Residue swaps in a minibinder against a putative oxidoreductase

The target was a putative oxidoreductase from Actinomycetes: MQFGIMTVGDVTPDPVRGTTPTENERIKNTVRTAMKTEEVGLDVFATGQHHNPPFIAPANPPILMAHLAALTKNILLSTSTTLITTTDPVRIAEDYAYAQHLTDGRVDLMLGRGNTGPVYPWFGKDIRKGISLAVENYHLLRRLWREENLQWEGEAVPSAVRALWAWNC

The starting binder was: MFIFHDDDDIVLMLEIEDEYDDDNGRYLIIITIIIDKNGKIRIFVRNGGAADTDETLDFLIKVINDLRKKL

Backbone model:
């Protein structure tokens, strides 16, 4: 059984202090929360991922994980969730493999469709196809980590993609 | 490398909301319980607001420690 703290990284009024942090303060407080999660002997820290206000802090989970890799030693670093629909699965494969190397194996992701319909058109996507897109991109992502000379044809990534097998296999 | 996948492997995801008041303010606490098909359990706690202040973080840690004692 594992216990952790999750944050969604929203920039909204603090219920204790009644003030709204700046984006800079909120991002830095997210880093401090992750470090504290390890300090008190918890198992995992997770961030959400969003593209829209008021959720500015979790726009880039791999960058946060790369920063935390240098500041933490033992805690698992997860997402709740990595948006497999609005991020290119090749970029997901690269970024999280890089973070996995920087953390010496502490990356432990959750992948999800994403519930925010209005952001899908920003990436040329349609939320009505969100589940099928998520399933397709999940299968591509897993093959990208495992295979050389991958050939792929699909609706999200219509061309062959060479796997980056050197990342951690 | 360990990569969590979010497909048919998750059997149950529960979300519980609870409200607390103390001398510092009002907290909305959200507890997420995730059970995979192998019976692995992961429990997350978050505040439903922008509160990564020391007071709120200490309260989240108290909630988690109380859950660890019960479970």
């Amino acid at each position: 059984m594992q216990f952790g703290i999750m944050t969604v990284g929203d920039v909204t009024p603090d219920p204790v202090r009644g003030t709204t942090p700046t984006e800079n303060e909120r991002i830095k407080n997210t880093v401090r929360t992750a470090m504290k999660t390890e300090e008190v002997g918890l198992d995992v820290f997770a961030t959400g991922q969003h593209h829209n206000p008021p959720f500015i802090a979790p726009a880039n989970p791999p960058i946060l994980m790369a920063h935390l890799a240098a500041l933490t030693k033992n805690i698992l670093l997860s997402t709740s969730t990595t948006l497999i629909t609005t991020t290119d699965p090749v970029r997901i494969a690269e970024d999280y493999a890089y973070a996995q190397h920087l953390t010496d194996g502490r990356v432990d992701l959750m992948l999800g469709r994403g519930n925010t319909g209005p952001v899908y058109p920003w990436f040329g996507k349609d939320i009505r196809k969100g589940i099928s897109l998520a399933v397709e991109n999940y299968h591509l992502l897993r093959r990208l980590w495992r295979e050389e000379n991958l050939q792929w044809e699909g609706e999200a990534v219509p061309s062959a993609v060479r796997a980056l097998w050197a990342w951690n296999c | 490398m360990f990569i969590f996948h979010d497909d048919d492997d998750i059997v149950l995801m529960l979300e519980i909301e609870d409200e607390y008041d103390d001398d510092n303010g009002r907290y909305l606490i959200i507890i997420t319980i995730i059970i995979d098909k192998n019976g692995k359990i992961r429990i997350f706690v978050r505040n439903g607001g922008a509160a990564d202040t020391d007071e709120t973080l200490d309260f989240l840690i108290k909630v988690i420690n109380d859950l660890r004692k019960k479970l």

All structures and effects on binding came from computation, not from measurement.

The first mutant combined D6Q and A51S in the binder's loops, where Asp6 had grazed target Tyr138 and Ala51 had rested on target Pro15. Computed binding went up, and this mutant became the current lead. Gln6 hydrogen-bonded to the backbone of target Val107 and Leu109 and lay against Asp108 and Trp145, while Ser51 hydrogen-bonded to target Asp14. Nearby binder backbone also gained bonds to target Tyr138 and Arg142. The added polar contacts probably helped, although neither swap could be credited alone.

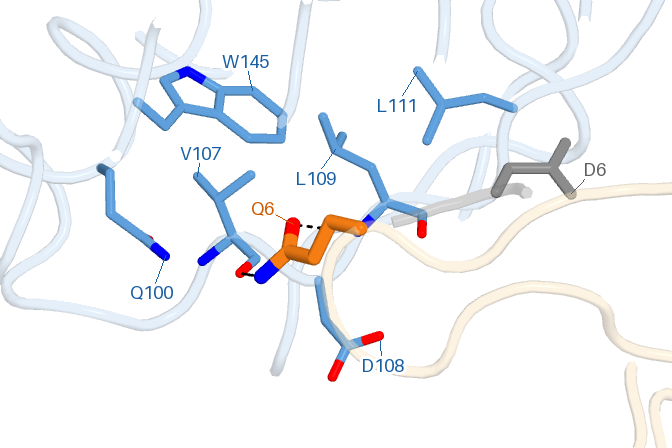
D6Q, with the old binder laid onto the new pose, the old side chain in gray, the new one in orange, and target residues including Val107, Asp108, Leu109 and Trp145 in blue. Throughout, dashed lines are the polar contacts of just the one model drawn; a bond that most other predictions lack is treated as absent in the text.

N24D changed a binder loop residue that had no lasting contact with the target. The swap was predicted to be neutral and was not kept. Asp24 also lacked a partner, which likely explained why its charge mattered little.

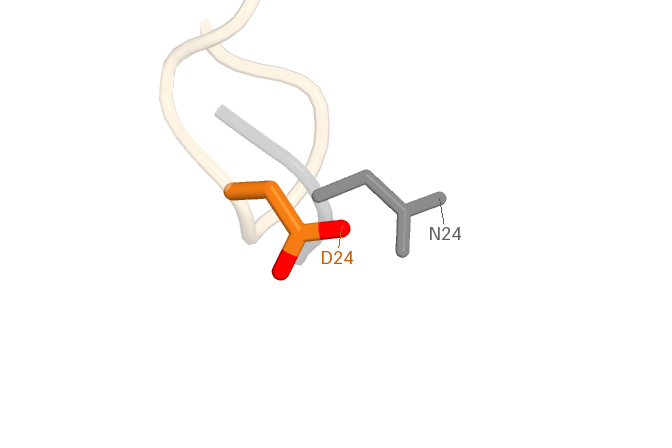
N24D, with no target residue near enough to be drawn.

V45L and I64L were made together. Binder Val45 had paired its strand backbone with target Gly4 and Met6, and helical Ile64 had contacted target Phe3 and Leu42. The mutant ranked far worse than the current lead. Both leucines retained those contacts, and Leu64 added target Ile5, so the contacts did not explain the drop.

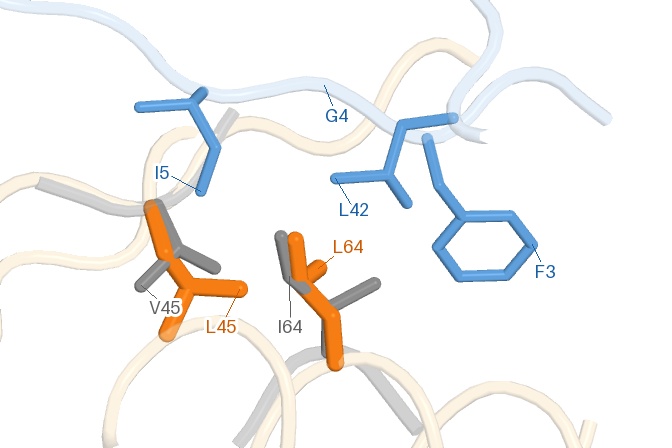
V45L and I64L with target Phe3, Gly4, Ile5 and Leu42.

N65K replaced a binder helix residue with no consistent target partner. Computed binding was essentially unchanged, and the lead stood. Lys65 only brushed target Val40, probably too lightly to matter, while binder Asp52 lost its salt bridge to target Arg26.

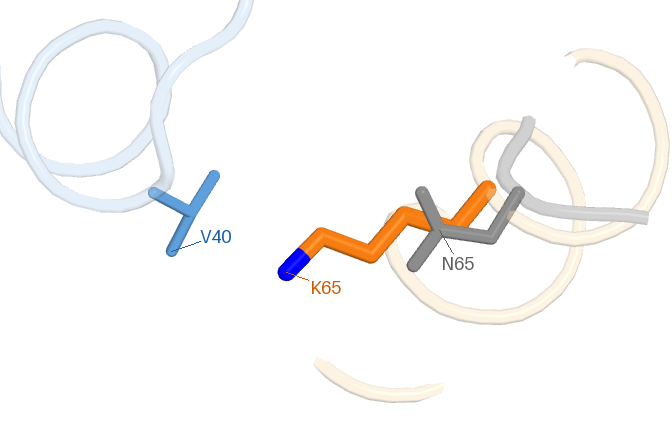
N65K with target Val40.

The next mutant carried R46P and L71F. Binder Arg46, in the pairing strand, had lain against target Met6 and Val8, and terminal Leu71 against target Met1. The pair was predicted to destabilize the complex. Phe71 still met Met1, but Pro46 lost Val8 and scarcely reached Met6, although binder Asn47 gained hydrogen bonds to target Met6 and Thr7. Proline, which is short and suits strands poorly, was a plausible cause but was not tested alone.

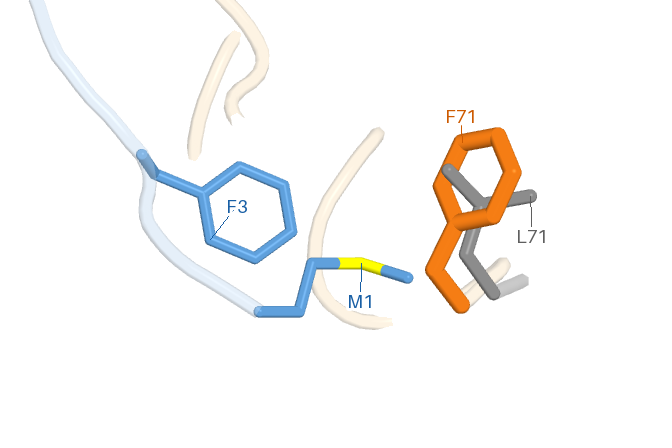
L71F with target Met1 and Phe3.

I3L was combined with I64F. Ile3, in the binder's first strand, had contacted target Thr81 and Met110, and Ile64 had contacted target Phe3 and Leu42. Computed binding went down. Leu3 kept only Met110, whereas Phe64 extended its contacts to target Gly4 and Ile5. Binder Asp9 lost its backbone bond to target Tyr138, and binder Leu71 left target Met1. The ring's wider reach apparently did not offset these losses.

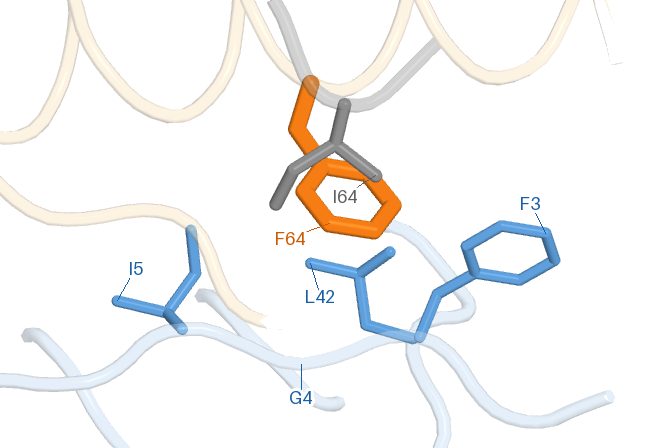
I64F with target Phe3, Gly4, Ile5 and Leu42.

I3L was then made alone, at the same site beside target Thr81 and Met110. This mutant was predicted to bind more weakly than the current lead. Leu3 retained both partners, but the bond from binder Asp9 to target Tyr138 disappeared again. The β-branched isoleucine may have been better at holding the strand and the following loop in place.

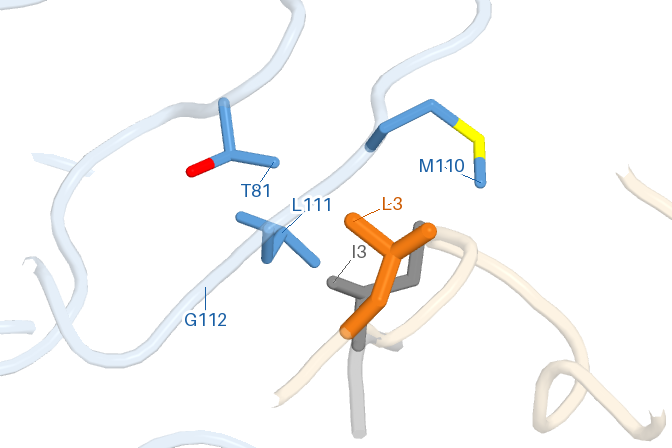
I3L with target Thr81, Met110, Leu111 and Gly112.

I3N and I34V altered two binder strand residues that had both touched target Met110. Computed binding fell sharply. Val34 kept that contact, but Asn3 left target Thr81 and Met110 and only skimmed Gln100 and Val107 to Leu109. Binder Phe4 lost its backbone pairing with target Leu111 and its contacts with Ala134 and Val135. A polar residue at position 3 probably dislodged the strand, though I34V may have contributed.

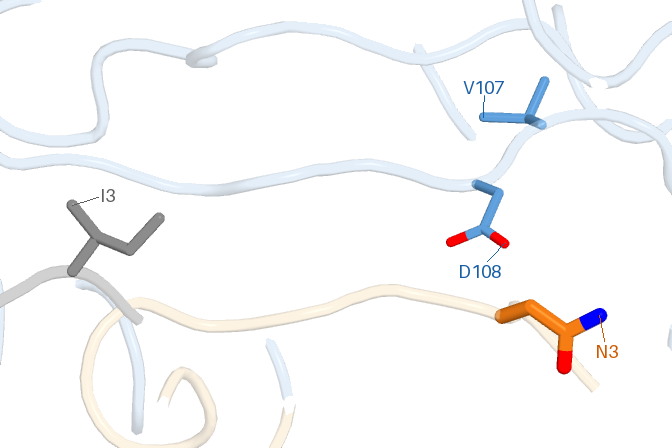
I3N with target Val107 and Asp108, the old binder laid onto the new pose.

A50G removed the methyl group of a binder loop residue that had rested on target Thr12. The swap was predicted to stabilize the complex and joined D6Q and A51S in the current lead. Gly50 made only light contacts with target Asp10, Thr12, Pro13 and Pro15. However, binder Ser51 settled against target Asp14 and binder Asp52 hydrogen-bonded to target Thr7, while binder Asp54 lost its salt bridge to target Arg32. Glycine's backbone freedom may have let its neighbors fit more closely.

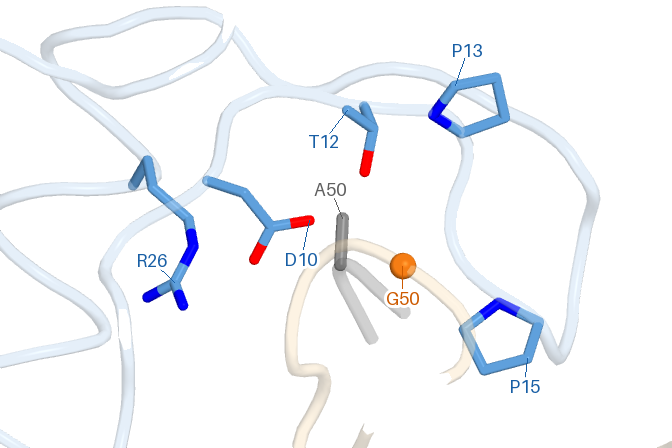
A50G with target Asp10, Thr12, Pro13, Pro15 and Arg26.

G49K was paired with N65K. Binder Gly49 had grazed target Pro13 and Pro15, and Asn65 had no regular partner. The mutant ranked level with the current lead and was set aside. Lys49 only brushed Pro15 and Lys65 leaned on target Val40, and neither formed a salt bridge, suggesting that both sites were peripheral.

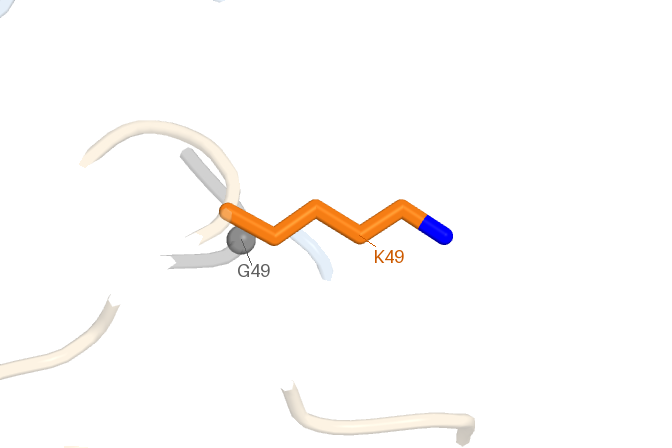
G49K, with no target residue close enough to be shown.

R42F and F44H both fell in the binder's pairing strand. Arg42 had formed a hydrogen bond with target Gln2 and a salt bridge with Asp108, while Phe44 had covered target Gly4, Ile5, Met6, Val44 and Ala46. The combination was predicted to be deleterious. Phe42 touched target Gln2 and Met110 without either polar bond, and His44 retained only Met6. Lost charge pairing, reduced hydrophobic cover or both could have been responsible.

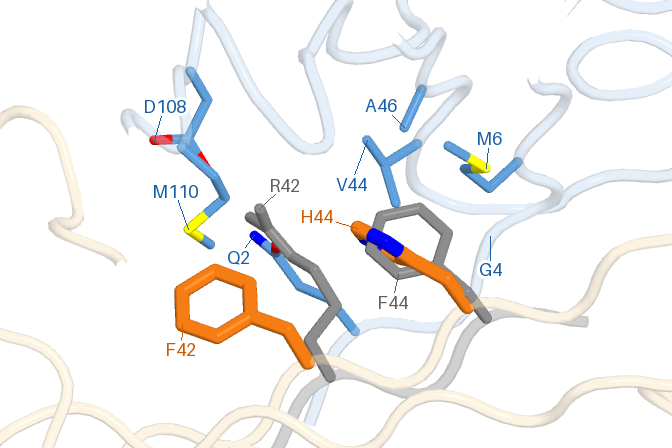
R42F and F44H with target Gln2, Gly4, Met6, Val44, Ala46, Asp108 and Met110.

D8L came with the reversion S51A. The backbone of binder Asp8 had bonded to target Tyr138, and Ser51 had hydrogen-bonded to target Asp10 and Thr12 while touching Asp14 and Pro21. This mutant ranked worse. Leu8 found no lasting partner, and Ala51 contacted only target Arg26, although binder Gly50 took up backbone bonds to Asp10 and Thr12. The result was consistent with a useful serine hydroxyl, but position 51 was again not changed alone.

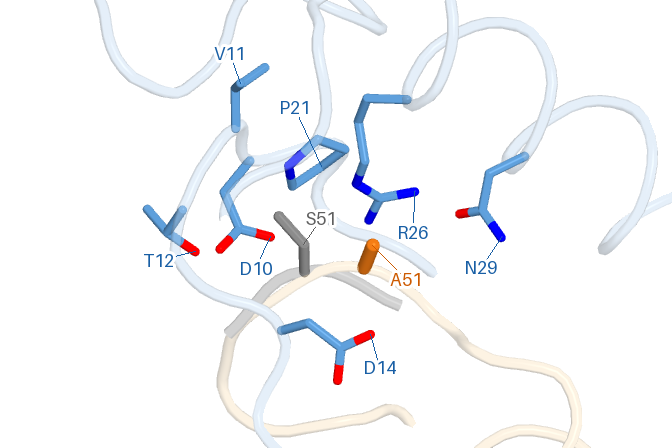
S51A with target Asp10, Thr12, Asp14, Pro21 and Arg26.

D52N removed the charge from a binder loop residue that had formed a salt bridge with target Arg26 and a hydrogen bond with Thr7. Computed binding dropped. Asn52 made neither interaction, bonding instead through its backbone to target Asn29, and binder Ser51 lost its backbone bond to target Asp10. Since the two side chains are similar in size, the carboxylate had probably anchored the loop.

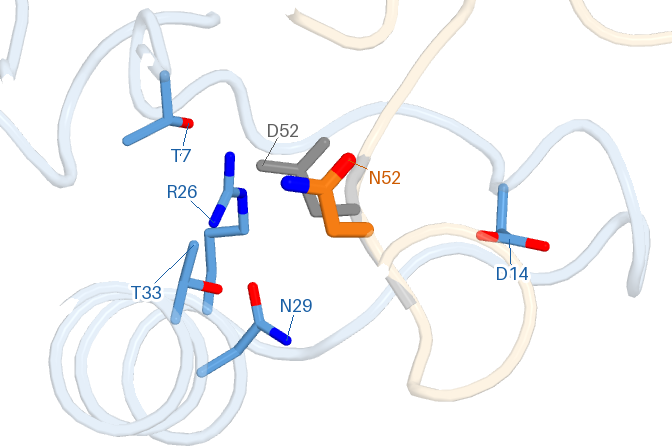
D52N with target Thr7, Asp14, Arg26, Asn29 and Thr33.

T56Y enlarged a binder helix residue that had sat against target Pro15. The mutant was predicted to bind more weakly. Tyr56 reached target Val16 as well as Pro15, and binder Asp54 regained its salt bridge to target Arg32, but binder Ser51 no longer rested on target Asp14. The ring may have disturbed that loop, although the contacts gave no clear explanation.

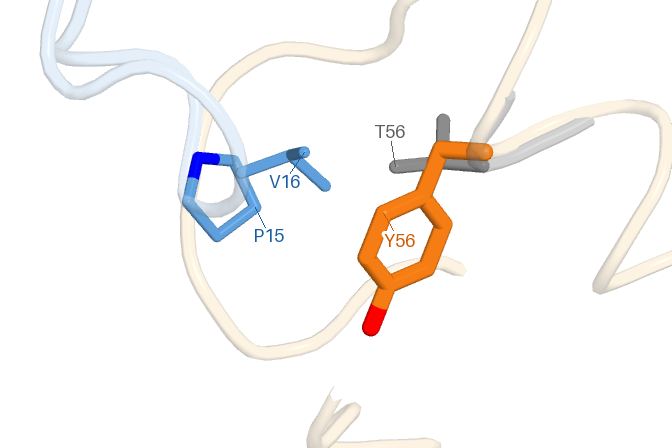
T56Y with target Pro15 and Val16.

E55Q and L67A lay in the binder helix, where Glu55 had formed a salt bridge with target Arg17 and Leu67 had skimmed target Phe3. They were predicted to be neutral together and were not carried forward. Gln55 traded the bridge for contact with target Val16, and Ala67 still grazed Phe3. That salt bridge therefore appeared dispensable.

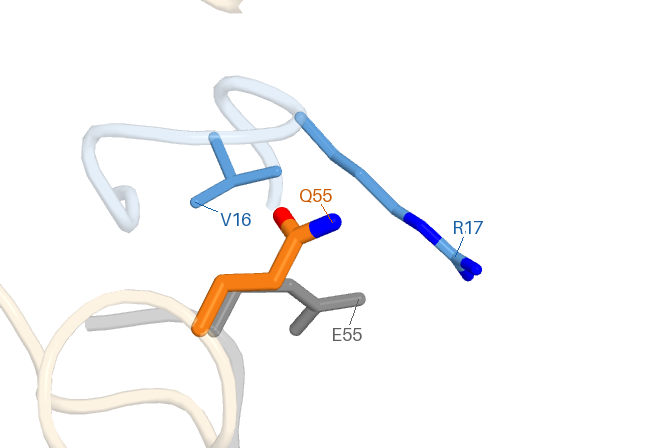
E55Q with target Val16 and Arg17.

H5L was made with V11F. Binder His5 had hydrogen-bonded to target Asp108, lain against Met110 and bonded through its backbone to Tyr138, whereas binder Val11 had only brushed Met110. Computed binding went down. Leu5 moved to target Leu111, Val135 and Tyr138, Phe11 had no stable partner, and binder Ile3 left target Thr81 and Met110. The first strand seemed to have shifted, perhaps for want of the histidine's polar anchor, though V11F could not be excluded.

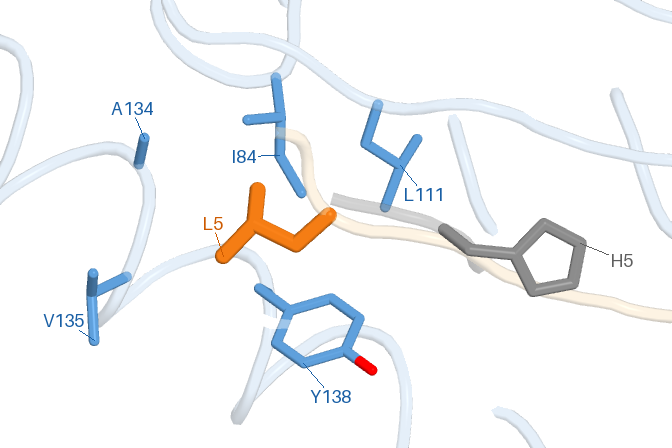
H5L with target Ile84, Leu111, Ala134, Val135 and Tyr138, the old binder laid onto the new pose.

D7Y and L71M replaced binder Asp7, whose loop backbone had bonded to target Arg142, and binder Leu71, which had touched target Met1. The mutant ranked worse than the current lead. Tyr7 contacted target Met110 instead, binder His5 lost its hold on target Met110 and Tyr138, and Met71 added target Phe3. Rearrangement around position 7 seemed the likelier cause, but the swaps were not separated.

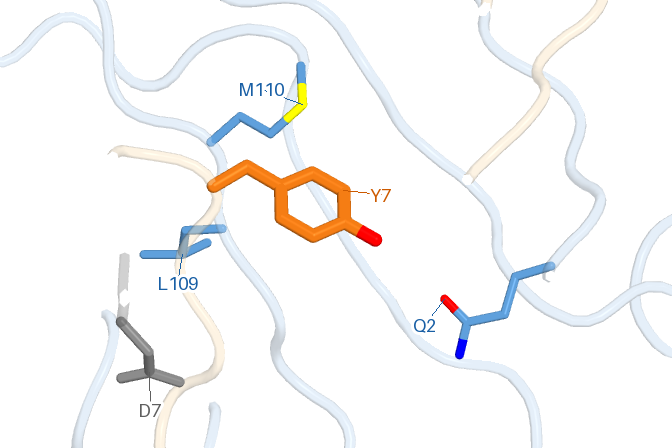
D7Y with target Gln2, Leu109 and Met110, the old binder laid onto the new pose.

N65K was tried alone on the current lead, in which Asn65 still lacked a target partner. Computed binding stayed about the same, and the swap was not kept. Lys65 lay against target Val40, a contact that again appeared to add little.

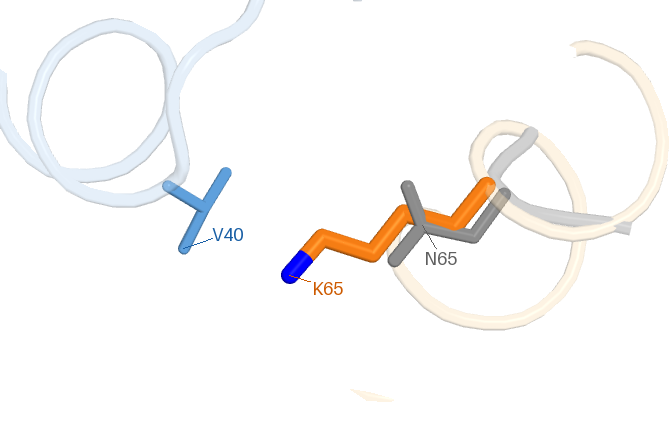
N65K beside target Val40.

The best design carried D6Q, A50G and A51S. It ranked far better than the starting binder, and its interface was predicted with confidence.

Its sequence was: MFIFHQDDDIVLMLEIEDEYDDDNGRYLIIITIIIDKNGKIRIFVRNGGGSDTDETLDFLIKVINDLRKKL

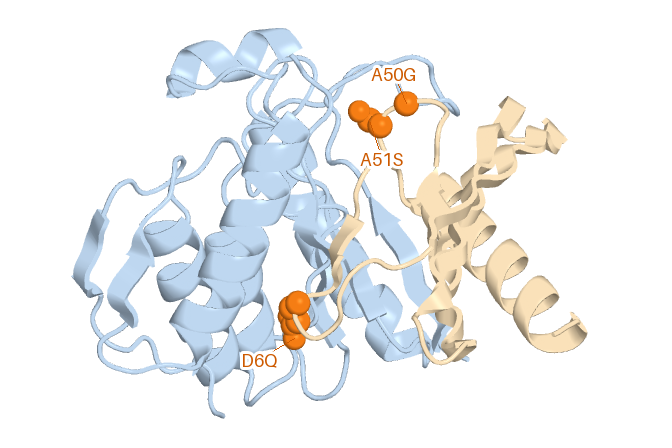
The whole final complex, with the target in pale blue, the binder in pale orange and the side chains that differ from the start as orange spheres.

Overall, the predictions favored a binder strand whose residues 41, 43 and 45 paired with the backbone of target Gln2, Gly4 and Met6. Along it, a positive Arg42 faced target Asp108 and a large nonpolar Phe44 covered the target's strands, while helical Ile64 met target Phe3 and Leu42. Near the binder's N-terminus, the favored pattern was a β-branched, hydrophobic Ile3 on target Thr81 and Met110, an aromatic Phe4 against target Leu111 and the adjacent helix, and hydrogen-bonding His5 and Gln6 along target Val107 to Leu109. In the binder loop before the helix, it was a flexible Gly50, a hydroxyl-bearing Ser51 and a negative Asp52 opposite target Arg26.

The predictions disfavored I3L, D52N and T56Y individually. They also disfavored the double mutants that altered the pairing strand or put hydrophobic residues at binder positions 5, 7 or 8, and the largest losses came from V45L with I64L and from I3N with I34V. Binder positions 24, 49, 55, 65 and 67 tolerated the swaps tried, with no predicted gain.